# Nanobody mutations against a bacterial ABM domain-containing protein

The target is a bacterial ABM domain-containing protein: MSPPSPPCYAVIFVSKQSAQKDGYEETAEHMLELAKRQPGFLDVLSVRGENGTGITISYWTDEKAIKAWKDQPEHQQARWQGRTKWYEGYSVQIVKVERAYSL

The starting nanobody, numbered sequentially along its chain: EVQVVESGGGLVQPGGSLRLSCAASGFTSSSGILSIGWYRQAPGNQHERVAIIGYGGGTAFPDSVKGRFTISRDNAKNTGYLQMNSLKSEDTAVYYCATRSALGIFGTKWYWGQGTQVTVSS

Co-folded model of the target and the binder:
Amino acid sequence: MSPPSPPCYAVIFVSKQSAQKDGYEETAEHMLELAKRQPGFLDVLSVRGENGTGITISYWTDEKAIKAWKDQPEHQQARWQGRTKWYEGYSVQIVKVERAYSL
Amino acid sequence: EVQVVESGGGLVQPGGSLRLSCAASGFTSSSGILSIGWYRQAPGNQHERVAIIGYGGGTAFPDSVKGRFTISRDNAKNTGYLQMNSLKSEDTAVYYCATRSALGIFGTKWYWGQGTQVTVSS
């Protein structure tokens, strides 16, 4: 399945999960429910490998929607928990999708 | 089992309109549809993504159909609609609906319909 048709924006979140997993899955499911209801949300996909490396790509109509999601209070709380307990490290890239194709 | 069924295809003259429907069924009551997308394929061409709508109503379209196609959804009915206006011969294709379901943060899946033919010809 291909990503949303351009023009759109993507947030690429790459992480390494720590050994501290208490509350992670419940919070992640709650964040999915919140994110899908945000103005400008288009789609999301996520994978996590056996070594704890995870990739989550979310798709948005514009950068304003991404910023509003970043600033959403419950999401900010979940991000703080991620920084302090669930992730050994992560990176975030915000990209504009210029072209897309699929098989 | 989840099923996705498109309807509304047919033959139309250039400049005309069609409205496609995408009905999804067989979801468990709590899973919901995350995203609804429309794709098309003409003979000899690659698949083209023509529309997507997120749960909360965000939409995206490629330049080839922007301004001519609109998309909407009824979350209560798990149904999406593609309104195609000002149709051109190059819009002739089989149109497929795809729905994305979340099964948890790591368990998303796309469900595809069988396709409906749209033919734009005088």

All structures and changes in binding described here are predictions, not measurements.

## CDR2 and the loops beside it

What does Ala60Val do in the binder's CDR2?

It is predicted to impair binding. Ala60 rests against target Leu42, and the branched valine may fit less easily in this setting. The candidate has no reliable modelled pose, so the cause is uncertain.

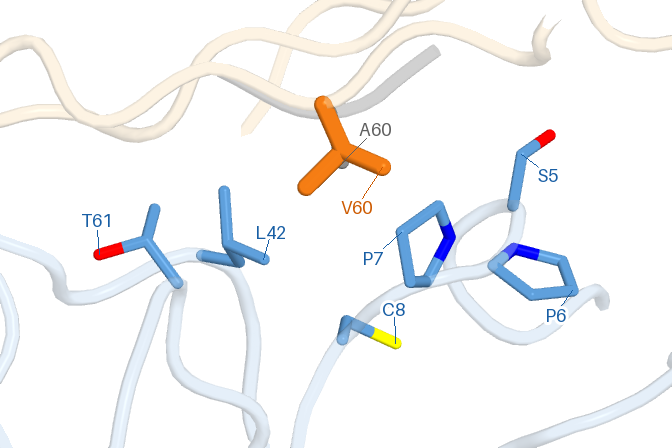
Ala60Val near target Pro7, Leu42 and Thr61, with the old side chain gray, the new one orange and target residues blue. Dashes in these pictures mark polar contacts in a single prediction; the text goes by what most predictions agree on, which may be fewer bonds.

How does Phe61Tyr in CDR2 fare alongside Thr108Ser and Trp110Thr in CDR3?

The combination is computed to be unfavorable. In the starting binder, Phe61 and Thr108 only graze the target, while Trp110 lies against target Met1. The new contacts are uncertain, and no single mutation can be blamed.

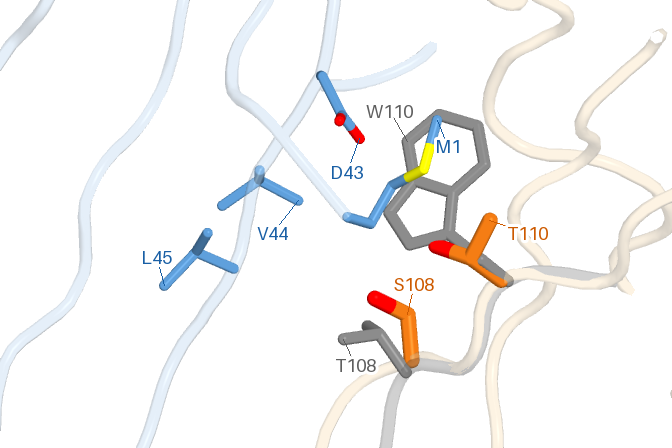
Thr108Ser and Trp110Thr laid onto the earlier pose, near target Met1, Asp43, Val44 and Leu45.

What happens when Ser35Ala in CDR1 joins Arg100Ser and Ile105Leu in CDR3?

The calculation strongly disfavors them. Binder Ser35 hydrogen-bonds to target Asp43 and the Leu42 backbone, while binder Arg100 forms a salt bridge with Asp43 and a hydrogen bond to the target's Val44 backbone. Alanine lacks the hydroxyl and serine lacks the charge, which plausibly dismantles this polar network. The effect of replacing Ile105, beside target Ala28, cannot be separated out.

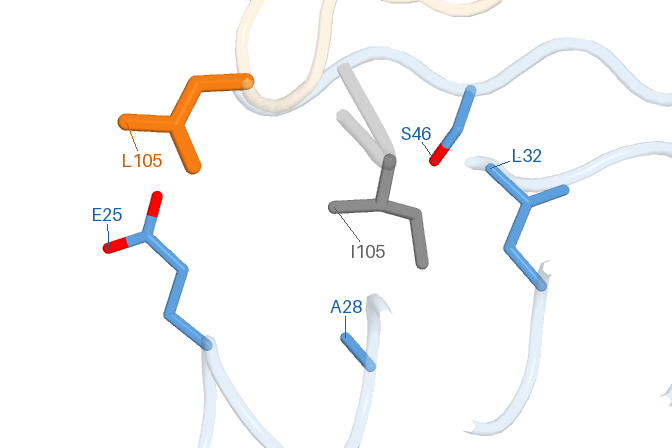
Ile105Leu superimposed on the earlier pose, with target Glu25, Ala28, Leu32 and Ser46.

What is the effect of Gly56Arg in CDR2 with Phe106Leu and Trp110Ser in CDR3?

This candidate is predicted to impair binding. The binder's Gly56 shares a backbone hydrogen bond with target Lys36, and its Phe106 lies against target Tyr24, Ser46 and Arg48. Losing glycine's flexibility or the aromatic surface of Phe106 or Trp110 could matter, but no dependable pose distinguishes these possibilities.

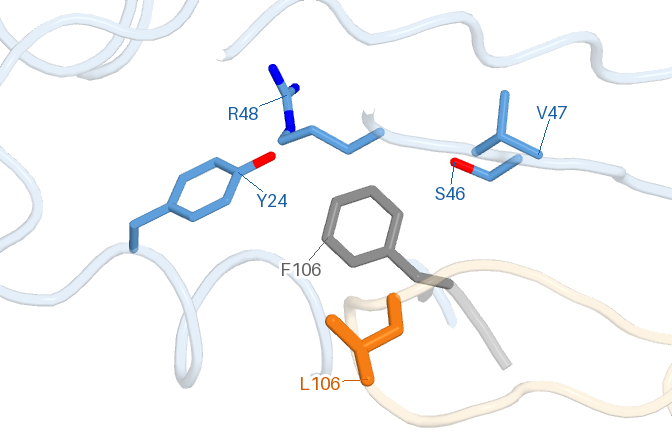
Phe106Leu beside target Tyr24, Ser46, Val47 and Arg48.

## Around target Lys36, Leu42 and Asp43

How does the binder respond to Leu34Glu in CDR1?

The mutation is computed to be highly unfavorable. Leu34 packs against target Lys36. Glutamate might seem a natural partner for lysine, but much of a lysine side chain is hydrocarbon. Although the candidate cannot be placed reliably, the result suggests that nonpolar packing suits this spot better than a negative charge.

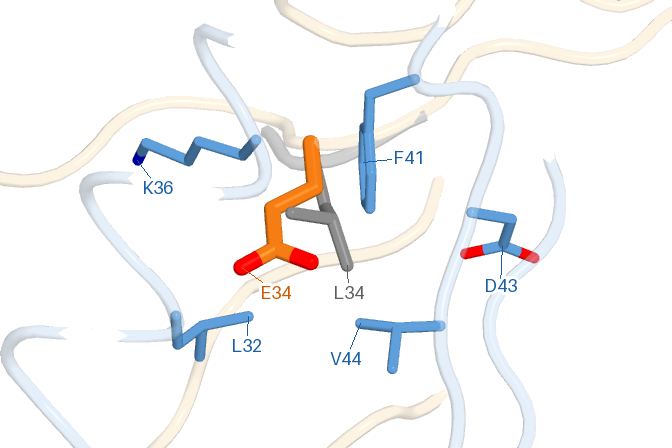
Leu34Glu laid onto the earlier pose, near target Leu32, Lys36, Phe41, Asp43 and Val44.

What does Ala60Ile do in CDR2?

It is disfavored by the calculation, and its pose is uncertain. Like valine, isoleucine adds branched bulk where alanine meets target Leu42, so room may be limited in the starting design.

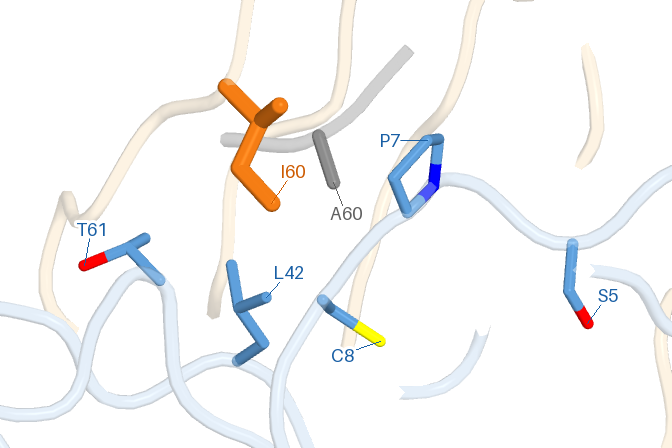
Ala60Ile among target Ser5, Pro7, Leu42 and Thr61.

What follows from Ser35Asp, Gly54Ile and Trp110Leu, one in each binder loop?

Together they are predicted to impair binding severely. Aspartate puts a negative charge where serine bonded to target Asp43, and isoleucine adds bulk where glycine skims target Phe41 and Leu42. Leucine also offers target Met1 less surface than tryptophan. Repulsion and crowding are plausible, though neither is isolated or supported by a trustworthy pose.

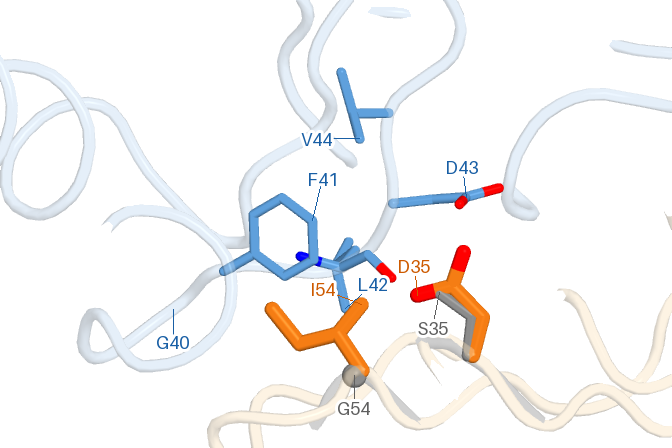
Ser35Asp and Gly54Ile superimposed on the earlier pose, beside target Phe41, Leu42 and Asp43.

How does Arg100Asn in CDR3 fare alone?

It is computed to be unfavorable, so the starting design remains the current lead. Short, neutral asparagine cannot reproduce the salt bridge to target Asp43 and may not reach the target's Val44 backbone. Arginine's charge and length probably both help.

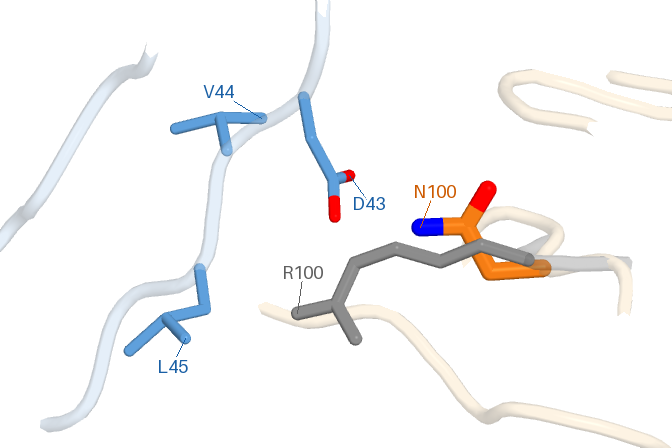
Arg100Asn laid onto the earlier pose, with target Asp43, Val44 and Leu45.

## The CDR3 loop and the CDR2 flank

What happens with Gly107Arg in CDR3?

It is predicted to improve binding, and this candidate becomes the current lead. Neither glycine nor arginine touches the target consistently, and binder Trp112 loses its contact with target Met1. The contacts do not explain the gain.

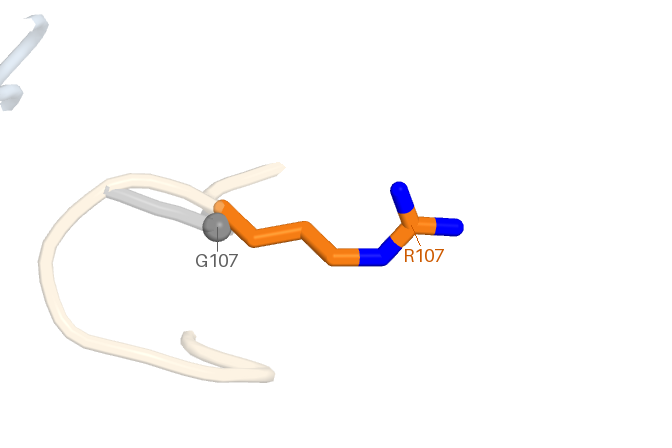
Gly107Arg, with no target residue close enough to be drawn.

What does Ala60Val do once the binder carries Arg107?

It is computed to be about neutral and is not kept. Alanine now only brushes target Pro7 and Leu42, whereas valine packs against target Pro7 and Thr61. Binder Trp112 regains target Met1, but binder Phe106 loses target Tyr24, so gains and losses may cancel. The same mutation can evidently fare differently in different backgrounds.

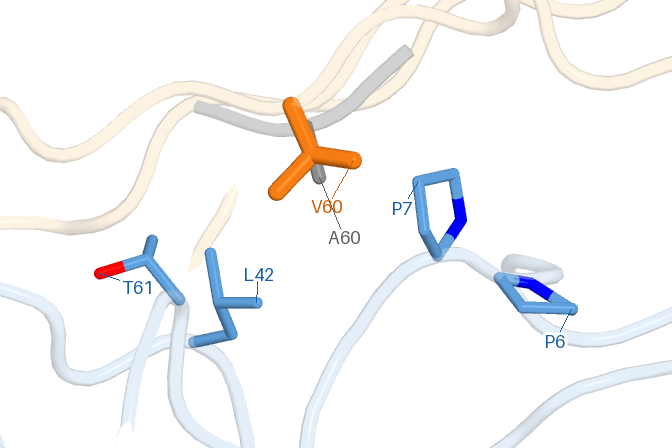
Ala60Val near target Pro6, Pro7, Leu42 and Thr61.

How do Phe61Tyr in CDR2 and Ile105Leu and Trp110Pro in CDR3 act together?

The calculation disfavors them. Tyrosine keeps a light touch on target Pro6 and Pro7, leucine adds contact with target Glu25, and proline has no lasting partner. Binder Thr108 gains packing against target Leu45, but binder Ser35 and Arg100 lose their hydrogen bonds to the target backbone. Proline may distort the loop, though its effect is not isolated.

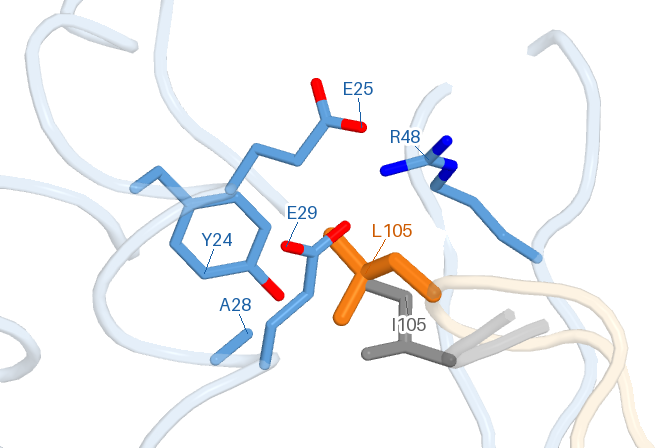
Ile105Leu with target Tyr24, Glu25, Ala28, Glu29 and Arg48.

What is the effect of Gly54Glu in CDR2?

It is predicted to impair binding greatly, leaving no credible pose. Glycine sits just within reach of target Phe41 and Leu42, where a side chain may not fit, and nearby target Asp43 could repel glutamate. Crowding would also agree with the earlier candidate containing Gly54Ile.

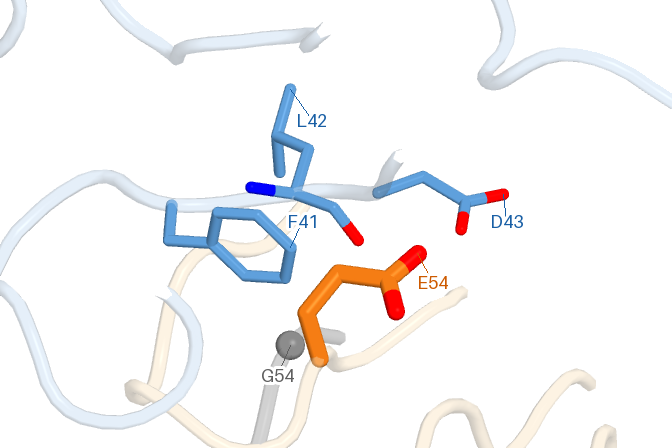
Gly54Glu beside target Phe41, Leu42 and Asp43.

What does Ile105Leu in CDR3 do by itself?

Predicted binding is essentially unchanged, and isoleucine stays. Leucine preserves the packing against target Ala28 and Glu29 and adds Glu25, while binder Arg100 loses its bond to the target's Val44 backbone. Either hydrophobic side chain appears to serve.

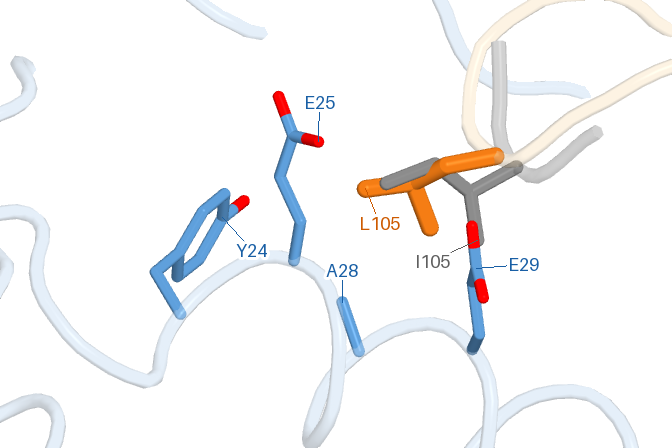
Ile105Leu near target Tyr24, Glu25, Ala28 and Glu29.

How does Phe61Pro in CDR2 fare?

It is computed to be unfavorable. Phenylalanine grazes target Pro6 and Pro7, and its replacement grazes only Pro7. That small difference explains little, so the cost may lie in the binder's own backbone shape.

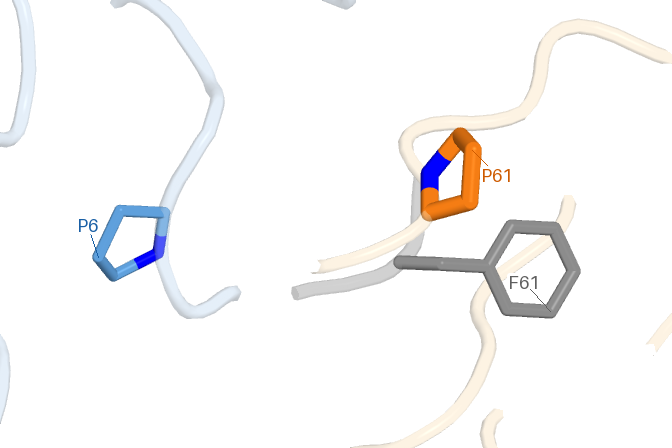
Phe61Pro beside target Pro6.

What happens with Trp110Thr alone in CDR3?

It is favored by the calculation and joins Arg107 in the current lead. Tryptophan by now only brushes target Asp43, and threonine makes no persistent contact. Binder Leu34 gains packing against target Val44, while binder Ser35 loses its bond to the target's Leu42 backbone. Removing a bulky, little-used ring may let the loops settle differently.

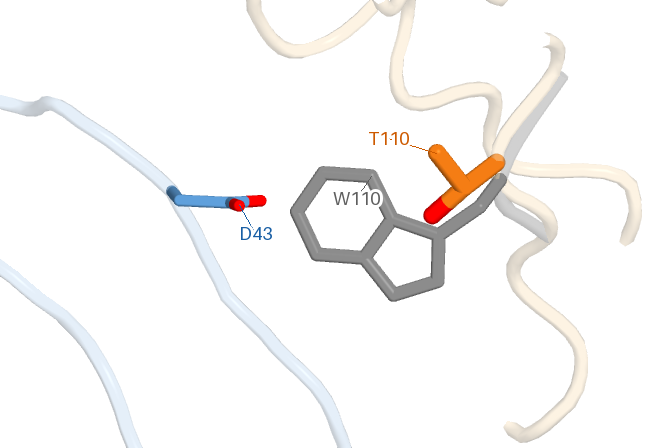
Trp110Thr near target Asp43.

What follows from Thr59Ala and Ala60Val in CDR2 with Leu103Ser in CDR3?

The trio is predicted to improve binding and is carried forward. Valine packs against target Leu42 and Thr61, replacing alanine's glancing contacts. Binder residue 59 keeps only a light touch on Thr61, and residue 103 has no steady contact before or after.

Elsewhere, binder Ile105 trades target Ala28 for Leu32 and Val44 and gains a backbone hydrogen bond with target Glu29, while binder Leu34 loses Val44. The fit may be closer overall, but no one mutation can take the credit.

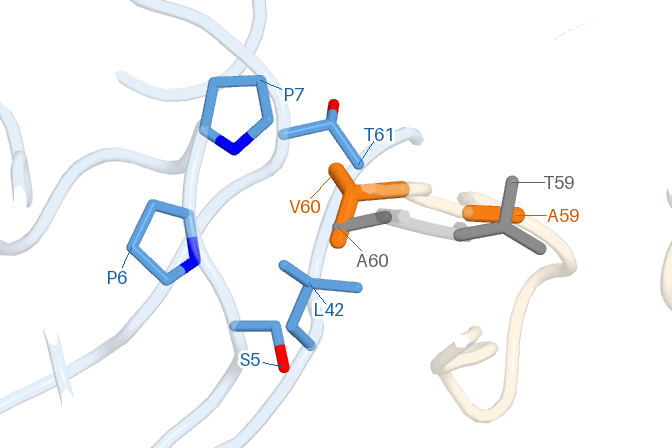
Ala60Val and Thr59Ala near target Pro7, Leu42 and Thr61.

## The whole interface

The best design carries Thr59Ala, Ala60Val, Leu103Ser, Gly107Arg and Trp110Thr: EVQVVESGGGLVQPGGSLRLSCAASGFTSSSGILSIGWYRQAPGNQHERVAIIGYGGGAVFPDSVKGRFTISRDNAKNTGYLQMNSLKSEDTAVYYCATRSASGIFRTKTYWGQGTQVTVSS

It is computed to be far more favorable than the start, with moderate confidence in its modelled interface.

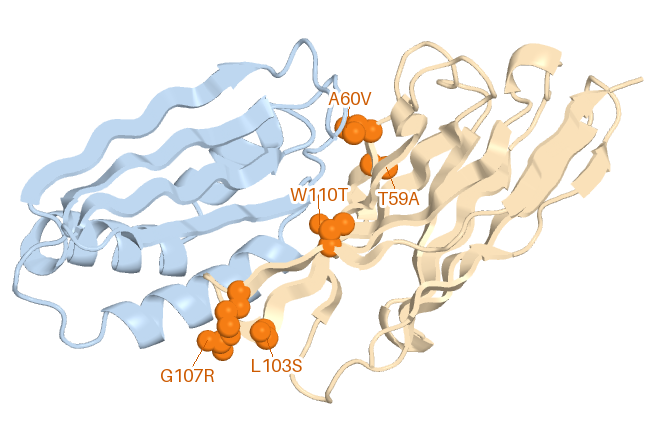
The final complex, with the target pale blue, the binder pale orange and side chains that differ from the start as orange spheres.

The predictions favor polar partners for the target strand from Leu42 to Val44. In the final model, the binder's long, positive Arg100 pairs with target Asp43, and its small Ser35 again bonds to the target's Leu42 backbone.

Around them, the calculations favor nonpolar and aromatic packing. Binder Leu34 meets target Lys36, binder Ile105 meets target Leu32 and Val44, and binder Phe106 covers target Ser46 to Arg48. The binder's Tyr55 lies against target Lys36 and Arg37, and its Tyr39, Arg49 and Ile52 hold the target's N-terminal loop, though these four are never varied.

At binder position 60, valine suits only some backgrounds. Arginine at 107 and, with it present, threonine at 110 are favored despite having no steady target contact. In the binder, the predictions argue against acidic residues at 34 and 54, proline at 61 and a short, neutral residue at 100. Less certainly, because the evidence comes from combined mutations, they also argue against replacing Ser35 or Phe106.